Scientist: The surface our nanobody covers is a stretch of helices and adjoining loops on a MurR/RpiR family transcriptional regulator from Shinella. Both chains are numbered sequentially.

Target, possibly a single domain: MPTIQKLKEQIARGEHSFGVEQQRALSLLFDHPDVAAFGRLPSVANRCGVSQTTIVHLAKKAGFLGFKEMRAAFQRHLLERSSYCSPQGSVD

Starting binder: QVQLQESGGGLVQAGGSLRLSCAASGNISSIKAMGWYRQAPGKEREFVAAITRRGRTYYADSVKGRFTISRDNAKNTVYLQMNSLKPEDTAVYYCASDLQEYWGQGTQVTVSS

In silico complex, binder last:
Amino acid sequence: MPTIQKLKEQIARGEHSFGVEQQRALSLLFDHPDVAAFGRLPSVANRCGVSQTTIVHLAKKAGFLGFKEMRAAFQRHLLERSSYCSPQGSVD
Amino acid sequence: QVQLQESGGGLVQAGGSLRLSCAASGNISSIKAMGWYRQAPGKEREFVAAITRRGRTYYADSVKGRFTISRDNAKNTVYLQMNSLKPEDTAVYYCASDLQEYWGQGTQVTVSS
């Protein structure tokens, strides 16, 4: 499963082919990771202005099993940012 | 491994205030964030607020400006100050750590009109 940081790097290098709505949704979620980290699928879709199906499909295209796994990745991303500073890179 | 104990729930009239507390115990040194979720009858559990170890806060849109989450590190306790309460805030409020990994037993908040 990719980390959010690796996903951002892959997108920046053109390694994913997201549709226009998916790109817009991902941009919002990268700017506001709390939306994905704390939200349920209907609220995330509404906040991104897309369908729930669009969120599920973008999660799978990004390399997650589905929305729940993508949410977990955003949750880890938030915890890493808030623990801050450069952790050793190993969690356990 | 982590135990969370909520308190402070009760019955309050619309426009009133309550302060919920969540005391963490057990293996608490690894906790990176704590927060509150709520579940109204017949609805799914929803996010209310969270605070990270460094003090960063997050709120659901429905409670922004009315609820304030805070943390007392010395007591390993997180508080949710709920002001301007509405009947729609009626729910069981659950404390959670590490973004939903550990949960408390819940405390009932009932807001009467």

Colleague: All structures and outcomes here are computed, not measured. Each trial is compared with the template, the best design so far. Initially that is the starting binder, which has no reliable placement on the target.

Scientist: What does A50Y+T52Q do in the binder's CDR2?

Colleague: It scores below the template. Both side chains grow, but the binder remains unplaced, so contacts cannot explain the drop.

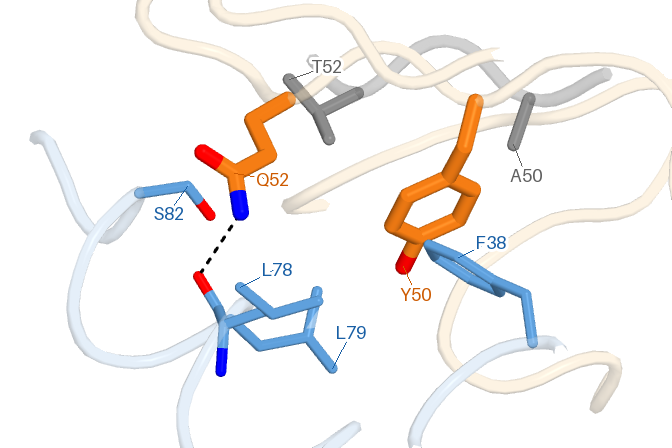
A50Y+T52Q near target F38, L78, L79 and S82, with old side chains gray, new ones orange and target residues blue. Throughout, dashed lines are the polar contacts of just the one model drawn; the text counts only contacts that most of the models share.

Scientist: And T52P+Y58R, also in CDR2?

Colleague: That is predicted to impair binding. Proline restricts the backbone and arginine replaces a ring with a charge, but no dependable pose shows whether either matters.

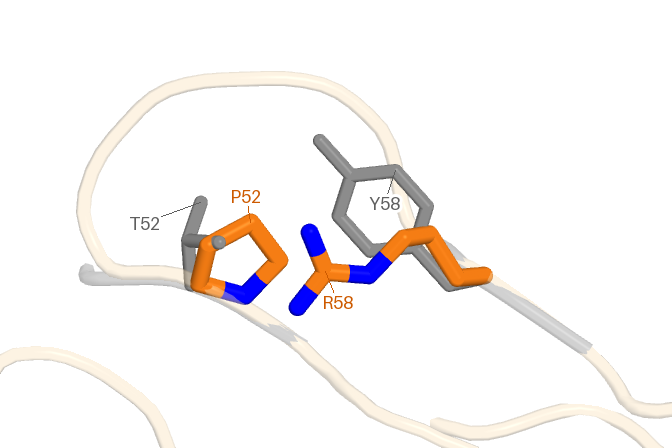
T52P+Y58R, with the old binder overlaid on the new pose and no target residue close enough to draw.

Scientist: What about Y58L+L99D, which reaches into CDR3?

Colleague: It also scores below the template. Position 58 loses its ring and 99 becomes acidic, with the placement still uncertain.

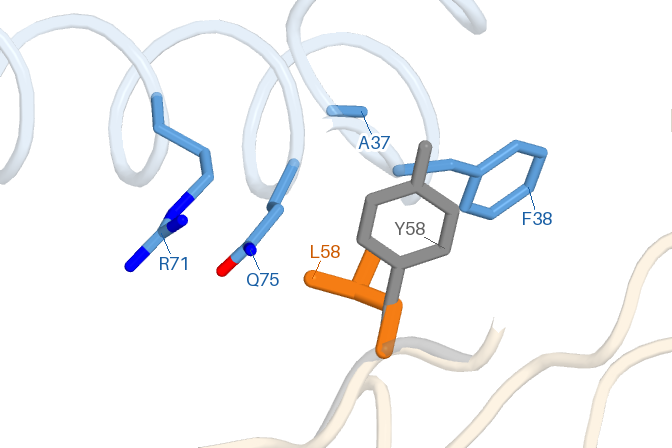
Y58L near target A37, F38, R71 and Q75, with the old binder overlaid on the new pose.

Scientist: Y58W+L99I?

Colleague: It scores about level. Keeping 58 aromatic and 99 aliphatic leaves the pose unresolved, and the template stays.

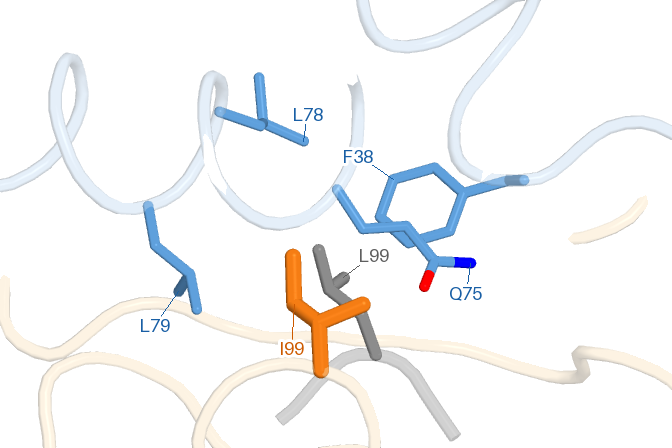
L99I near target F38, Q75, L78 and L79.

Scientist: How does A50R+R54Y+Y58V fare?

Colleague: Predicted binding is impaired. These edits move a positive charge and a ring within CDR2, without yielding contacts trustworthy enough to interpret.

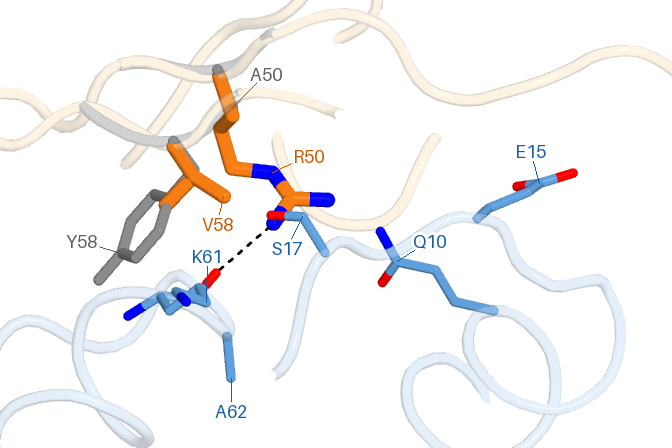
A50R and Y58V near target Q10, E15, S17, K61 and A62, with the old binder overlaid on the new pose.

Scientist: And Y58F+L99F?

Colleague: It scores above the template and replaces it. A defined interface appears: binder F58 rests against target D34, F38 and L78, while binder F99 meets target A37, F38, Q75 and L79. The rings probably suit this largely hydrophobic patch by shielding it from water, though their separate contributions are unknown.

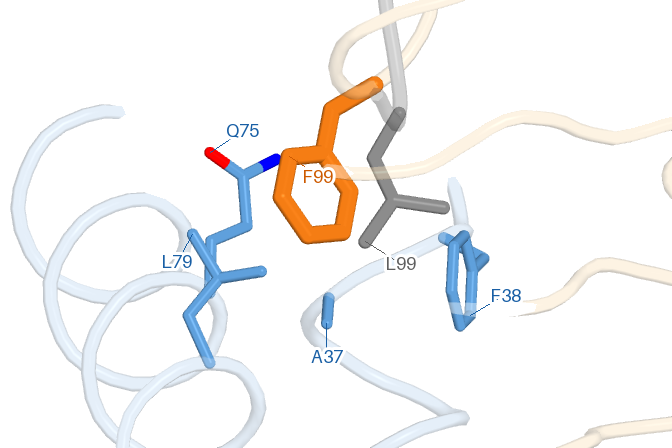
L99F near target A37, F38, Q75 and L79.

Scientist: From there, R54T+F58M?

Colleague: It falls far below the template. Binder R54 had lain against target S82, and F58 against the hydrophobic patch; now the pose is unreliable. Flexible methionine may replace a flat ring poorly, but shortening 54 could also hurt.

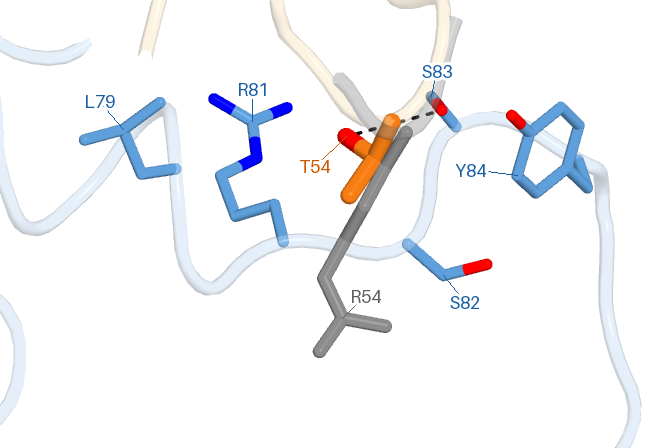
R54T near target L79, R81, S82, S83 and Y84.

Scientist: What about K32L+R56K, in CDR1 and CDR2?

Colleague: This is predicted to impair binding severely. In the template, binder K32 touches target L79, and binder R56 sits near the similarly charged target R81. Leucine beside leucine sounds reasonable, yet the binder loses its defined placement, for reasons the contacts don't reveal.

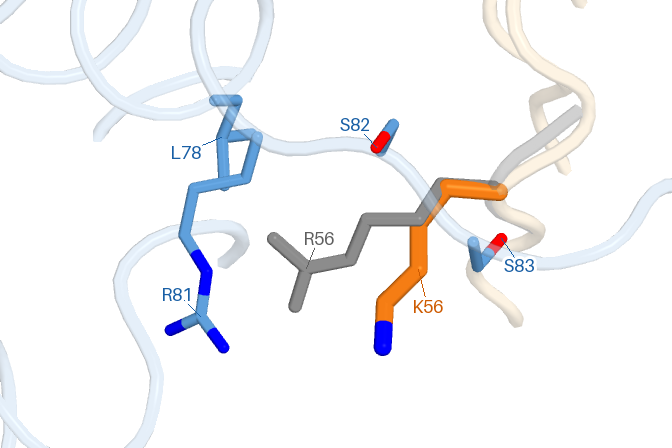
R56K near target L78, R81, S82 and S83, with the variant overlaid on the earlier pose.

Scientist: And I28T+T52L+R56K?

Colleague: It scores far above the template and takes over, with a shifted pose. Binder T52 only grazed target L79, whereas L52 brushes target F38, L78 and L79, plausibly extending the hydrophobic cover. Binder K56 has no consistent contact, so repulsion from target R81 may be eased. Binder position 28 makes no lasting contact before or after. Since R56K also appeared in the previous trial, its effect cannot be read alone.

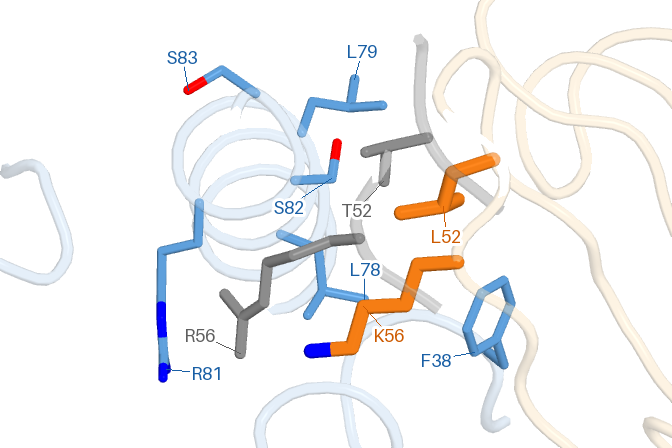
T52L and R56K near target F38, L78, L79, R81, S82 and S83.

Scientist: What happens with G55Y+F58Y in CDR2?

Colleague: The pair scores below the template. Binder Y58 keeps the phenylalanine's partners, but Y55 loses glycine's faint touch on target V91, and binder R54 leaves target S82. Replacing glycine may strain the loop, or the added hydroxyl at 58 may be unwelcome.

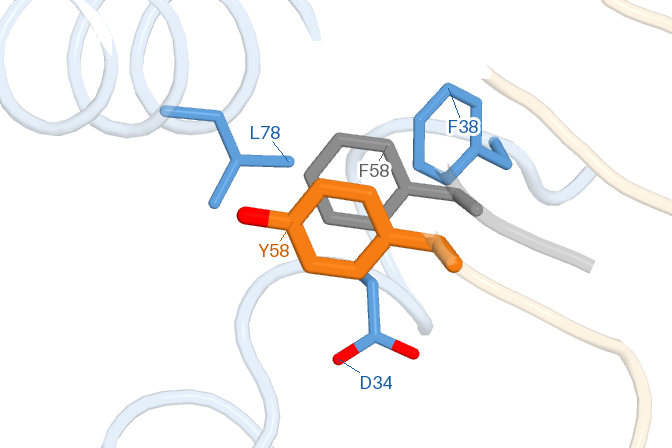
F58Y near target D34, F38 and L78.

Scientist: K32I+F58I?

Colleague: Predicted binding is greatly impaired. Binder K32's contact with target L79 and F58's with the patch give way to an uncertain pose. Both replacements are hydrophobic, which suggests that shape matters as well as greasiness.

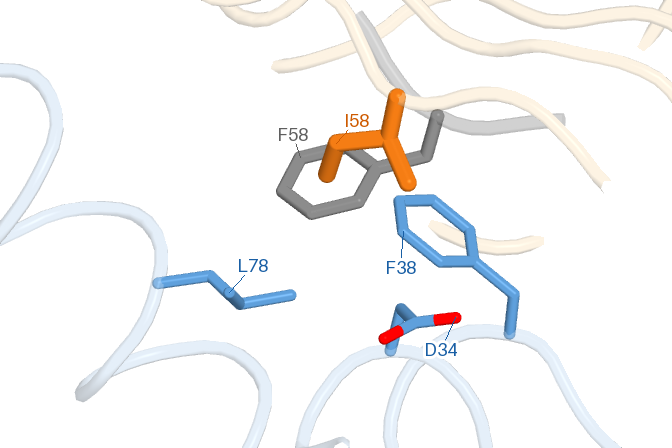
F58I near target D34, F38 and L78.

Scientist: And F58K+F99Y?

Colleague: That scores far below the template. Both binder phenylalanines had contacted target F38, and now no placement is dependable. Burying a charge or a hydroxyl there could be costly.

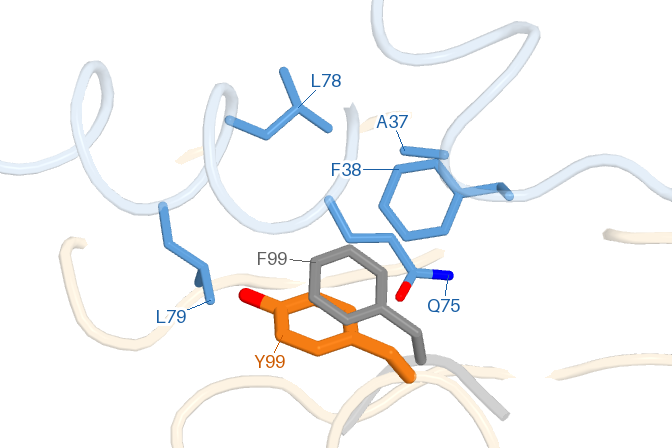
F99Y near target A37, F38, Q75, L78 and L79, with the variant overlaid on the earlier pose.

Scientist: What of L52R+F58L+Q100N?

Colleague: It is predicted to impair binding sharply, and the pose becomes unreliable. Binder 52 brings a charge to the hydrophobic patch, 58 loses its ring, and 100, which hydrogen-bonded to target R71, gets shorter. Any of these could contribute.

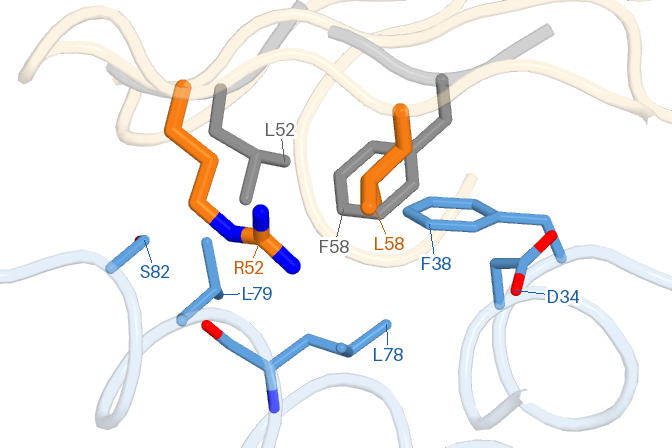
L52R and F58L near target D34, F38, L78, L79 and S82.

Scientist: How about K32T+D98N, in CDR1 and CDR3?

Colleague: This is predicted to improve binding and becomes the template. Binder T32 keeps the contact with target L79, while 98 has no persistent partner either way. The pose shifts: binder R54 leaves target S82, and binder Q100 trades its hydrogen bond to target R71 for bonds to target Q75 and the F38 backbone. The benefit may therefore be indirect, through better seating of CDR3.

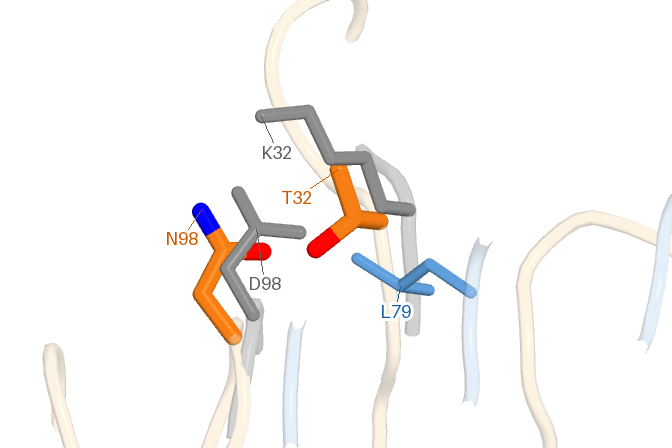
K32T and D98N, with target L79.

Scientist: Then F99H+Q100L, both in CDR3?

Colleague: It scores far below the template, in a different pose. Binder H99 leaves the hydrophobic patch to hydrogen-bond with target R40. Binder L100 lies against target V35, G39 and S43, bonding to S43 through its backbone, but its side chain cannot make glutamine's hydrogen bonds. The new contacts apparently fail to compensate.

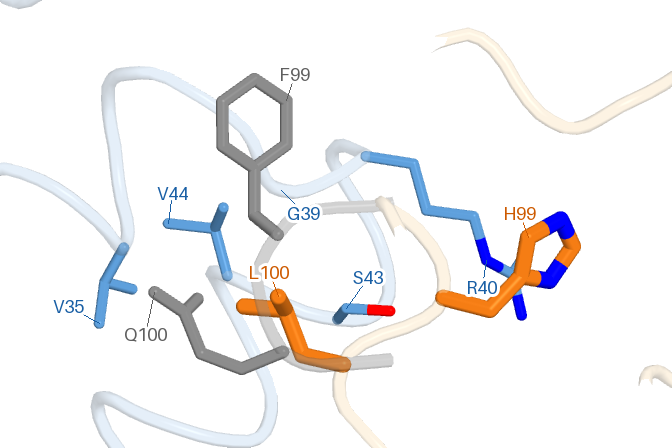
F99H+Q100L near target V35, G39, R40, S43 and V44, with the old binder overlaid on the new pose.

Scientist: And T32H+A50G?

Colleague: Predicted binding is essentially unchanged, so the template stays. Binder H32 still meets target L79, while G50 only skims target F38, where alanine sat snugly. Binder Y37 gains a hydrogen bond to that residue's backbone, binder F99 reaches target L78, and binder R45 moves away from the like charge of target R40. However, binder L52 loses its packing against target L79, so gains and losses may cancel.

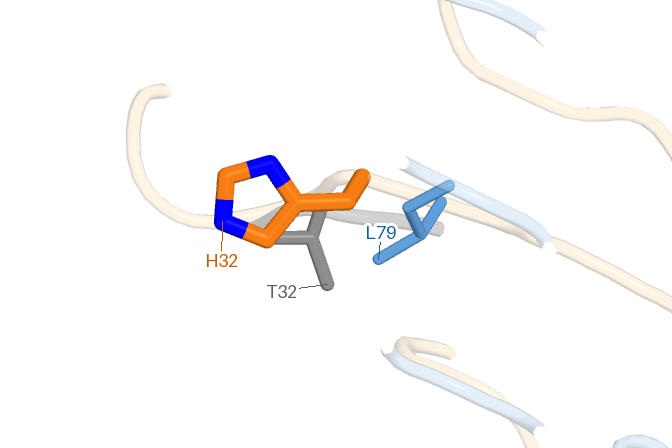
T32H beside target L79.

Scientist: Which design comes out best overall?

Colleague: The one carrying I28T+K32T+T52L+R56K+Y58F+D98N+L99F. It scores far above the start, with a confidently predicted interface.

Final binder: QVQLQESGGGLVQAGGSLRLSCAASGNTSSITAMGWYRQAPGKEREFVAAILRRGKTFYADSVKGRFTISRDNAKNTVYLQMNSLKPEDTAVYYCASNFQEYWGQGTQVTVSS

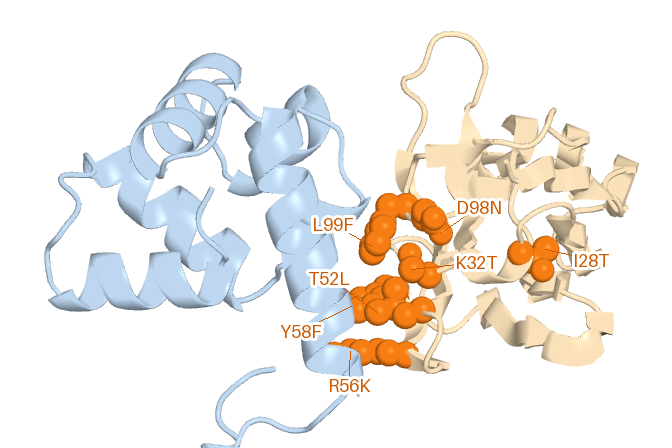
The final complex, with the target pale blue, the binder pale orange and side chains that differ from the start as orange spheres.

Scientist: So what does this target want from a binder?

Colleague: The predictions favor hydrophobic cover over target F38, L78 and L79. That comes from phenylalanines at binder 58 and 99 and leucine at 52, with framework F47 and a small residue at 50 also against target F38. Binder T32 meets target L79, and binder R54 rests on target S83. Glutamine suits binder 100, hydrogen-bonding to target Q75 and the backbone of A37 and F38.

They disfavor designs that put charges on the hydrophobic patch, give up either phenylalanine or replace Q100. Positive charge near target R40 or R81 deserves caution, although binder R45 remains beside R40. Because every trial combines edits, these preferences are inferences about individual positions.